Scientist: What is the target?

Colleague: A cysteine-rich domain-containing protein from Desulfovibrionaceae, possibly just one domain of it. The site is a largely nonpolar patch of helices and loops, with the chain's C-terminal tail at one edge.

Scientist: Here is its sequence: MKSTTGKLSDWVVKIACGRDLETQLQEVAATGQHGAPQMLRTMALAANGFAGAPQQADLALVFGCYRPFSTPNILREVAWILGRLGMAHTWLEKENCCGLPLLHQVASEDRPQMVEAAQGFVRGNSKAAAQKGASRLAYCCAGCAHVAKSVDADGDVSHNYILDVLLDALKGQSLRVNPLKVAYFEGCHTSYRRPFPQTSLNWSAYRQFLEGVEGLEVLDVAGGLCCKNQPDRIVAAALDGGVDALVCACSGCTVALRGAGQGKLRVMSYTELLARALGYEPAEL

And here is the starting minibinder, 89 residues long: DEKKEKVMKLLLLLWIILQMIKVNVNKPKKVNFSEKLEEARELFSQLGYDDDYEELKELMEKVKDKETQKKVIVLIEKVIDKILDENEN

This is the structural model for those sequences.
């Protein structure tokens, strides 16, 4: 059983990726978005508190094409944490897709052209962020962060996964949760390191930070599993550990594993864990 | 195809309304849910969901407290699931 949000997200992805790749590329080039029309994405963001972006800030958020629909809670958690920490931020009025869905589908012989297209999309986001005074982009999607760091590493605007930003700001703080045993799943993005010359995200740091959280016991789920291809195996491994929840470092894994774990296992994003440790109490129905 | 695009638009609009209600659980008068639902009226009609539209419209016009919000949430989720199930090829 999947949540209504999860079912809708899966259906939108299925429709978008079912079109021929050239059509998908043309839609991203024309509108910035893969999947939902830009107007509907803007409405979804507004519904979750992201209307009227501040004109200027050093930090600019990049939400990704699907996260406003698949994991809007992560966006709210990020904004809440940044507000709790007093960190001014903005976001882009016209965000470009990072190109990852296209890179995922493209044939090997056409990959260099698709990498070039993705670079163009990412540089468009950098330019828009710079025009808002931002020196840093923070990506709510790990795959987007990975692409951006791989194709625009030397740009004037730095590309950061949101966990890098949040954990740096929390460095030296004592975090505590009520006693909680979690399974930790680092994510399927370890499989994408090979297309690019270097590891772009600090996966070990995200895991290591959890050791400093009082009240938290962590069981690592074995690496090499894919949340899209083997979600039931990941959920089964977590259940075998007798955990209270499964924590995902990646938003895409959060979506997939919430679906597979519904009715059996609580699945949390990393940002939910951080937010709750800081006193976050979302209204939930 | 054209039908699938309309279905996607309707589902996304309903989902947006659902998020607005959930985010404003303690502030039901802040948002005019009926006005937002009316933006989807033509899509409901074109796709054959007139009865579902009328049921939602009637309930949303009465949203004034948490209990009414909960009923609208349940109904919207039911309608979304119905449309997804009927259009899942």
């Amino acid at each position: 059983m999947k949540s209504t949000t999860g079912k809708l997200s899966d259906w939108v992805v299925k429709i978008a990726c079912g079109r021929d790749l050239e059509t998908q590329l043309q839609e991203v080039a024309a509108t910035g978005q893969h999947g939902a029309p830009q107007m509907l994405r803007t409405m979804a963001l507004a519904a979750n508190g992201f209307a009227g972006a501040p004109q200027q800030a050093d930090l600019a958020l990049v939400f990704g094409c699907y996260r406003p629909f698949s994991t809007p809670n992560i966006l709210r958690e990020v904004a809440w944490i940044l507000g709790r920490l007093g960190m001014a931020h903005t976001w882009l009025e016209k965000e470009n897709c990072c190109g990852l869905p296209l890179l995922h589908q493209v044939a090997s012989e056409d990959r260099p052209q698709m990498v070039e297209a993705a670079q163009g999309f990412v540089r468009g986001n950098s330019k828009a962020a710079a025009q808002k005074g931002a020196s840093r982009l923070a990506y709510c999607c790990a795959g987007c962060a990975h692409v951006a760091k791989s194709v625009d590493a030397d740009g004037d605007v730095s590309h950061n996964y949101i966990l890098d930003v949040l954990l740096d700001a929390l460095k030296g703080q004592s975090l505590r949760v009520n006693p909680l045993k979690v399974a930790y799943f680092e994510g399927c993005h370890t499989s994408y390191r090979r297309p690019f010359p270097q590891t772009s995200l600090n996966w070990s740091a995200y895991r290591q930070f959890l050791e400093g959280v009082e009240g938290l016991e962590v069981l690592d789920v074995a690496g090499g599993l894919c949340c899209k291809n083997q979600p039931d195996r990941i959920v089964a491994a977590a259940l075998d550990g007798g955990v209270d929840a499964l924590v995902c470092a990646c938003s895409g894994c959060t979506v997939a594993l919430r679906g597979a774990g519904q009715g059996k296992l609580r699945v949390m994003s990393y940002t939910e864990l951080l937010a709750r440790a800081l006193g976050y109490e979302p209204a939930e129905l | 195809d054209e039908k699938k695009e309309k279905v996607m638009k309707l589902l996304l609009l309903l989902w947006i309304i659902l998020q607005m209600i959930k985010v404003n659980v303690n502030k039901p008068k802040k948002v005019n849910f009926s006005e937002k639902l009316e933006e989807a009226r033509e899509l409901f009609s074109q796709l054959g969901y007139d009865d579902d539209y009328e049921e939602l419209k009637e309930l949303m016009e009465k949203v004034k407290d948490k209990e009414t919000q909960k009923k609208v949430i349940v109904l919207i989720e039911k309608v979304i699931d119905k449309i997804l199930d009927e259009n899942e090829n």

How do they meet?

Colleague: The binder's first helix lies across target Leu8, Trp11, Leu40, Met43 and Phe69, while its fourth reaches target Thr4, Lys7 and Leu285. Every structure and outcome here is computed, and none is measured. Each mutant is made from the best design so far, the incumbent, and compared with it.

Scientist: Does K70V cost us anything in binding?

Colleague: No, predicted binding holds about level. Binder Lys70, in the fourth helix, rests against target Leu285, whereas the shorter valine only grazes it. Binder Met8 also picks up target Ile15. With no clear gain, the incumbent stays.

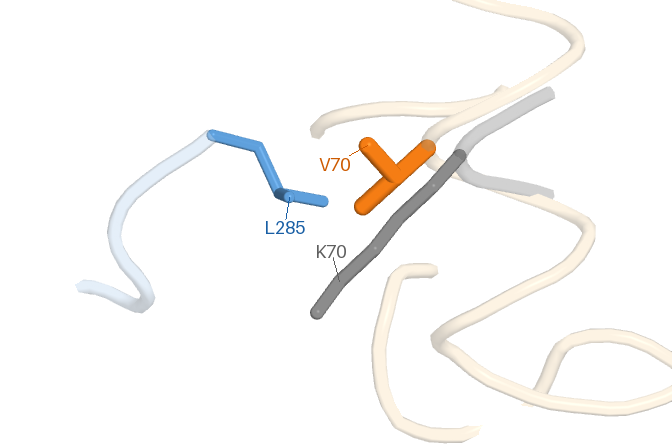
K70V beside target Leu285, with the old side chain in gray, the new one in orange and the target in blue. Dashes in these pictures mark polar contacts in a single prediction; the text goes by what most predictions agree on, which may be fewer bonds.

Scientist: I'm deciding whether to order I80N. Better or worse?

Colleague: Worse; predicted binding drops. Binder Ile80, also in the fourth helix, sits against target Thr4, and the mutant has no reliable docked position. A polar amide is probably a poor substitute for that nonpolar contact.

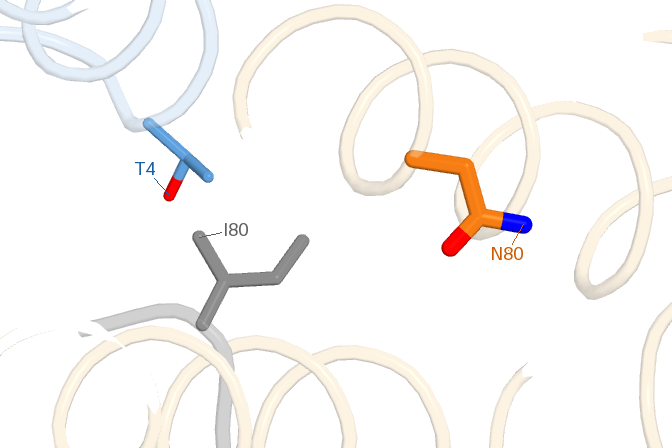
I80N near target Thr4, overlaid on the earlier design's pose.

Scientist: Does L12W+L13F+D81P+E88Q improve complementarity?

Colleague: No, modelled binding worsens, and the placement becomes uncertain. In the first helix, binder Leu12 nestles among target Leu8, Ala36, Leu40 and Phe69, and binder Leu13 covers target Leu40 and Met43. Aromatic rings may crowd those spots. Proline removes binder Asp81's salt bridge to target Lys7 and could bend the fourth helix, while binder Glu88 is peripheral. No single swap can be blamed.

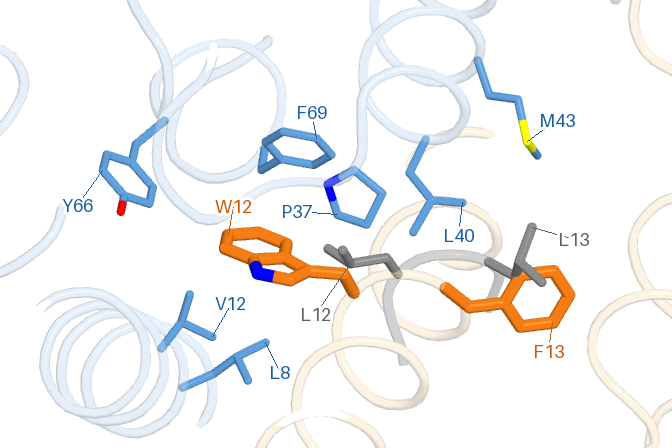
L12W+L13F with target Leu8, Val12, Leu40, Met43 and Phe69.

Scientist: Is there a cost to I16V+M20Q+E77K+D81L?

Colleague: Yes, predicted binding falls, with no dependable pose. Binder Ile16 meets target Leu40, Met43 and Ala44, and binder Met20 meets target Ala47. Shrinking one and making the other polar plausibly weakens that packing. The Asp81 salt bridge goes too, while binder Glu77 only brushes target Thr4. Their effects can't be separated.

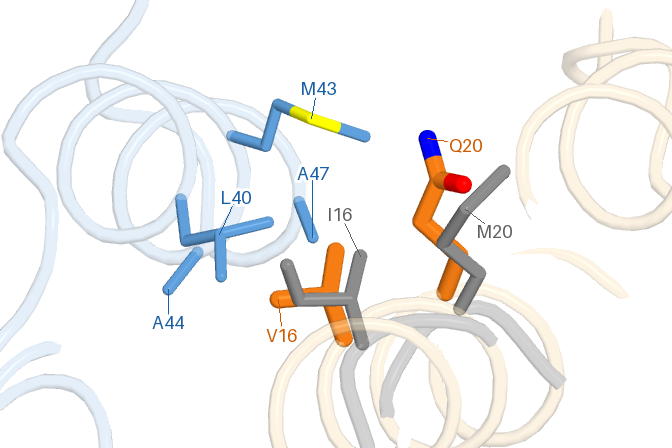
I16V+M20Q with target Leu40, Met43, Ala44 and Ala47.

Scientist: Would M8A be a better or worse one to order?

Colleague: Worse, by prediction. Binder Met8 lies on target Trp11 and Val12, and the mutant doesn't dock convincingly. Alanine's methyl group is probably too short to cover them.

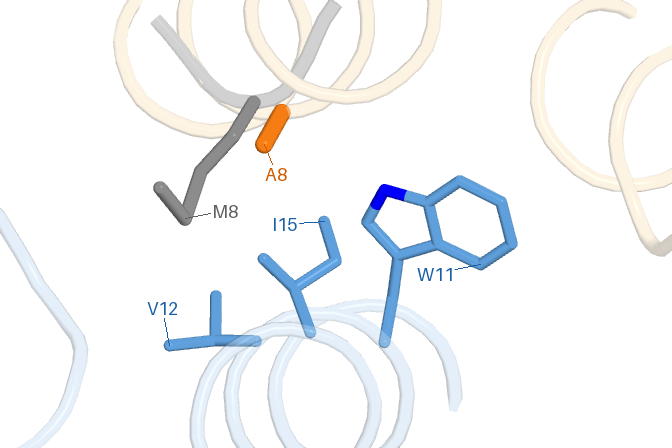
M8A with target Trp11, Val12 and Ile15.

Scientist: Does L12Q+I16L+E39K+D81E make a closer match?

Colleague: No, computed binding worsens, and no trustworthy pose emerges. Glutamine puts a polar group into binder Leu12's greasy niche, leucine reshapes position 16, and glutamate lengthens the salt-bridging side chain. Binder Glu39, in the second helix, hardly reaches target Met43. Burying the amide is a plausible penalty, but it isn't isolated.

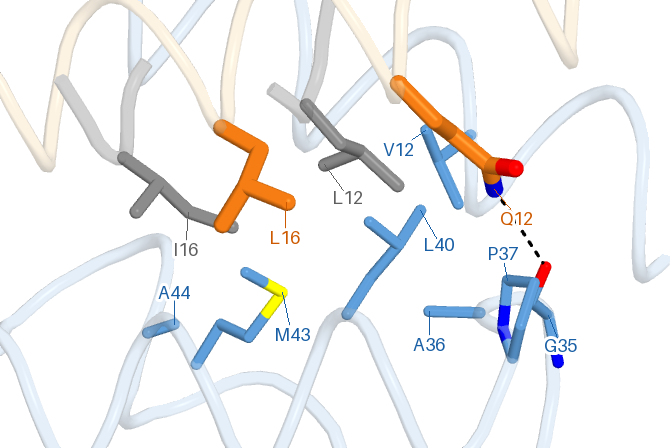
L12Q+I16L with target Val12, Ala36, Leu40, Met43 and Ala44.

Scientist: Does I16L alone cost anything?

Colleague: Yes, the prediction is weaker binding and an uncertain placement. Leucine matches isoleucine in size but branches farther from the backbone, so the surface around target Leu40 and Ala44 may be sensitive to shape.

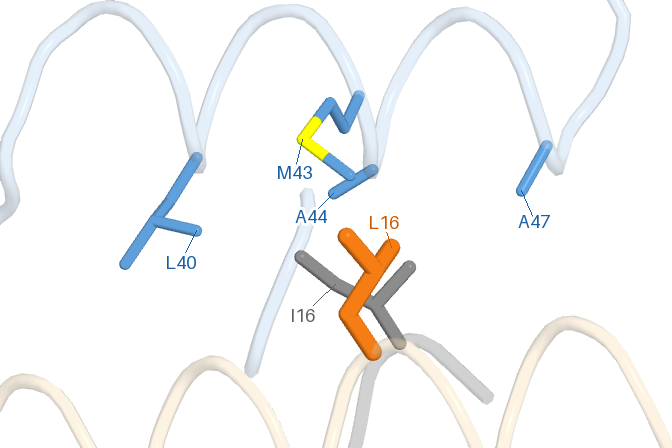
I16L with target Leu40, Met43, Ala44 and Ala47.

Scientist: Should I expect better or worse from I16D+I73M+I80L+N87R?

Colleague: Expect worse, with no settled pose. Aspartate brings a charge to the nonpolar patch under binder Ile16. The other swaps alter binder Ile73 on target Leu285, binder Ile80 on target Thr4, and binder Asn87, which skims target Trp11. The charge is a suspect, though any could contribute.

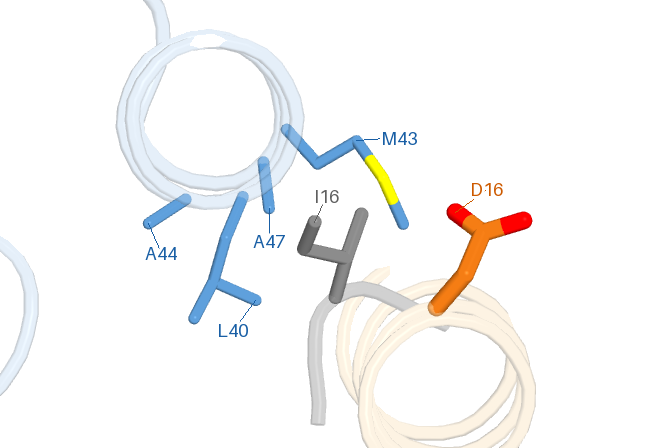
I16D with target Leu40, Met43, Ala44 and Ala47.

Scientist: Does L84F improve the fit?

Colleague: No, predicted binding worsens. Binder Leu84, late in the fourth helix, leans on target Lys7 and Trp11. The mutant can't be placed reliably, perhaps because a rigid ring is too bulky there.

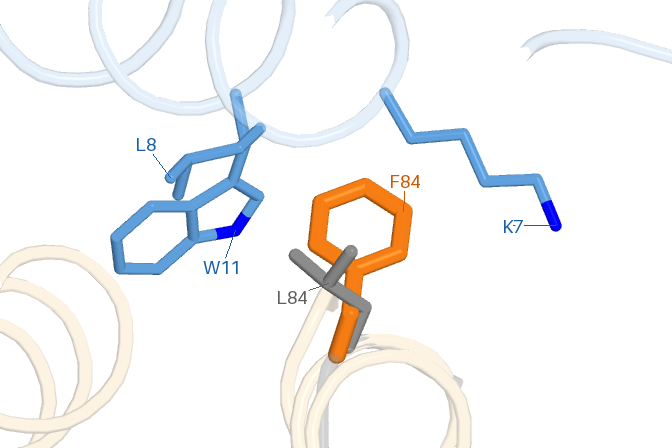
L84F with target Lys7, Leu8 and Trp11, overlaid on the earlier design's pose.

Scientist: Do we give up anything with L11I?

Colleague: Yes, modelled binding declines and the docking is doubtful. Binder Leu11 fits against target Leu8 and Trp11. Isoleucine is just as nonpolar, which suggests leucine's shape matters.

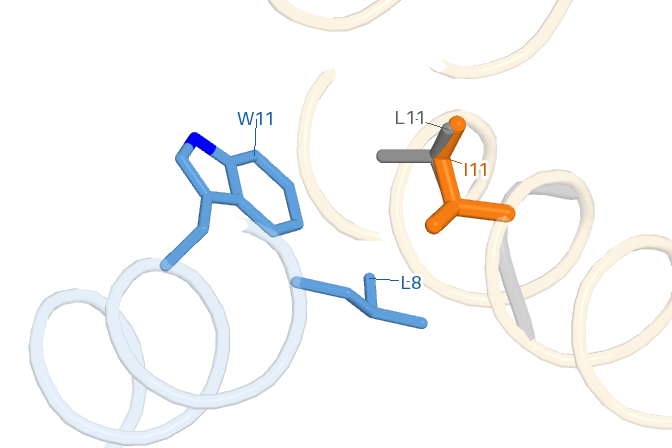
L11I with target Leu8 and Trp11, overlaid on the earlier design's pose.

Scientist: If I order L59I, is it better or worse?

Colleague: It is predicted to be worse, without a credible pose. Binder Leu59, in the third helix, makes no lasting contact with the target, so the contacts don't explain this.

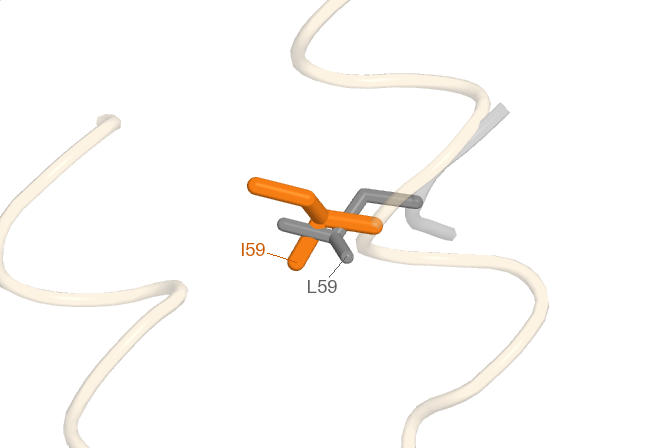
L59I, with no target residue near enough to draw.

Scientist: Does W15N improve complementarity?

Colleague: Yes, predicted binding improves greatly. Binder Trp15, midway along the first helix, touches target Thr5, Leu8, Ala44, Pro68, Phe69 and Pro72, and asparagine keeps only Leu8. However, binder Gln19 now hydrogen-bonds to target Pro68's backbone, and target Leu285 gains a backbone-to-backbone hydrogen bond with binder Lys22 and packing from binder Lys66. The big ring may have kept the binder from seating properly, despite all it touched. This mutant becomes the incumbent.

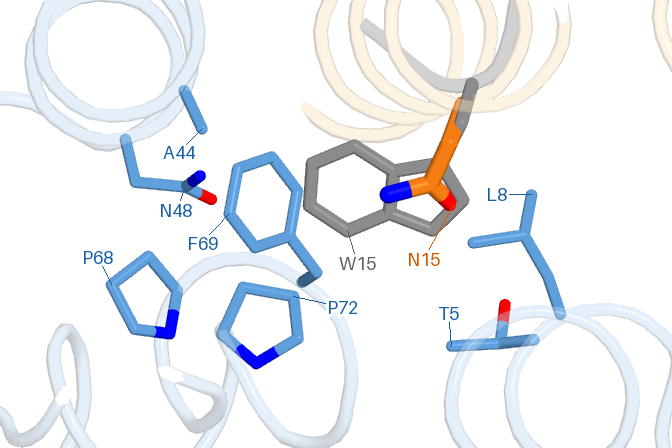
W15N with target Thr5, Leu8, Ala44, Pro68, Phe69 and Pro72.

Scientist: Does adding V7T+K22E+K36T+E77K cost us anything?

Colleague: No, it gains predicted binding. Binder Thr7 keeps valine's contact with target Trp11, and binder Lys77 keeps glutamate's with target Thr4. Binder Thr36, in the second helix, settles on target Met43, which lysine only grazed. Position 22 loses its bond to target Leu285 and binder Asn15 leaves target Leu8, but binder Lys66 gains a hydrogen bond to target Glu284's backbone. The credit belongs to the set, and all four swaps carry forward.

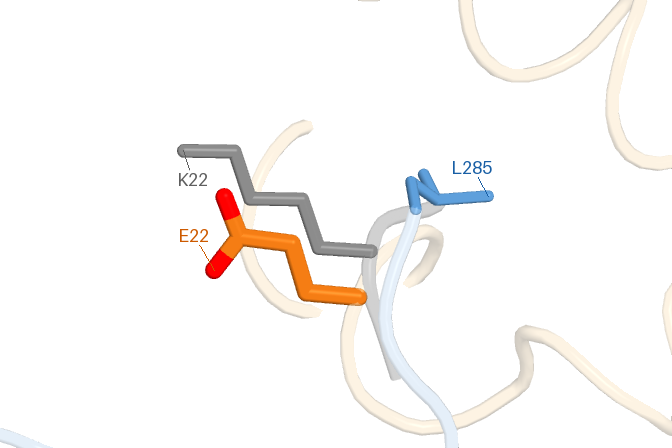
K22E beside target Leu285.

Scientist: I'm considering L11Q. Better or worse than the incumbent?

Colleague: Far worse, as predicted binding goes. Glutamine still touches target Leu8 and Trp11, but its amide probably suits them poorly. Some packing appears elsewhere, including binder Asn87 on target Trp11, while binder Ile16 loses target Phe69 and the Lys66 hydrogen bond disappears. Together with L11I, this suggests position 11 needs both leucine's shape and its nonpolar character.

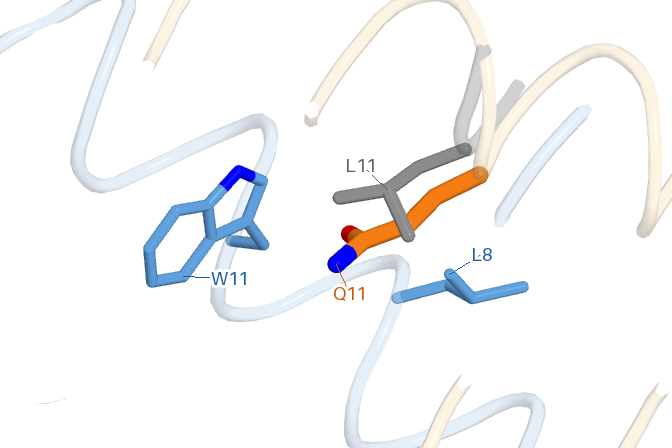
L11Q with target Leu8 and Trp11.

Scientist: Does Q19L+K66L+D81N+E88A give a better-matched interface?

Colleague: No, computed binding worsens sharply. Binder Leu19 adds target Ala44, Ala47 and Asn48 to glutamine's Pro72 contact, and binder Ala88 gains a backbone hydrogen bond to target Lys14. But binder Leu66 keeps target Leu285 while losing the bond to Glu284. Binder Asn81 still hydrogen-bonds to target Thr4, yet trades the Lys7 salt bridge for a hydrogen bond. Those polar losses may outweigh the added packing, though no swap is isolated.

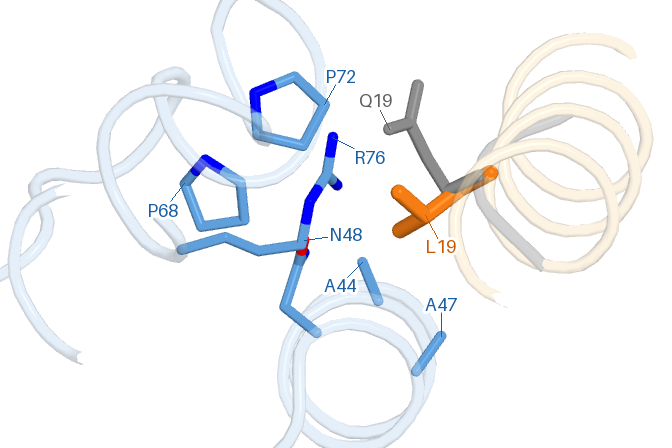
Q19L with target Ala44, Ala47, Asn48 and Pro72.

Scientist: Which design comes out best overall?

Colleague: The one carrying V7T+W15N+K22E+K36T+E77K, predicted to bind far better than the start, with a confidently modelled interface: DEKKEKTMKLLLLLNIILQMIEVNVNKPKKVNFSETLEEARELFSQLGYDDDYEELKELMEKVKDKETQKKVIVLIKKVIDKILDENEN

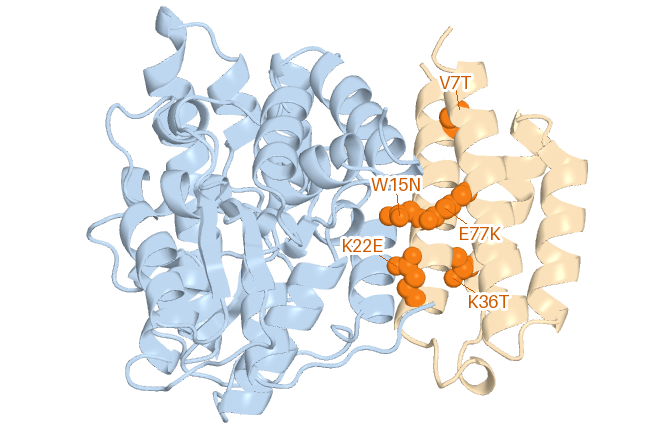
The final complex, with the target in pale blue, the binder in pale orange and the changed side chains as orange spheres.

Scientist: So what does this target want from a binder?

Colleague: The predictions favor a closely fitted nonpolar face on the first helix: binder Met8 and Leu11 against target Trp11, and binder Leu12, Leu13 and Ile16 around target Leu40. At binder position 15 they strongly prefer asparagine, which ends up hydrogen-bonded to target Phe69's backbone, over bulky tryptophan.

On the fourth helix, they favor binder Ile80 and Leu84 against target Thr4, Lys7 and Leu8. Binder Asp81's salt bridge to target Lys7 and binder Lys66's bond to target Glu284 look worth keeping, although neither is changed alone.

Avoid polar residues at binder positions 11 and 80, alanine at 8, phenylalanine at 84, and even leucine–isoleucine exchanges at 11, 16 or 59. Apart from L11Q, those warnings come from designs that still have Trp15, so they may not all transfer. Above all, touching more of this target doesn't guarantee better predicted binding.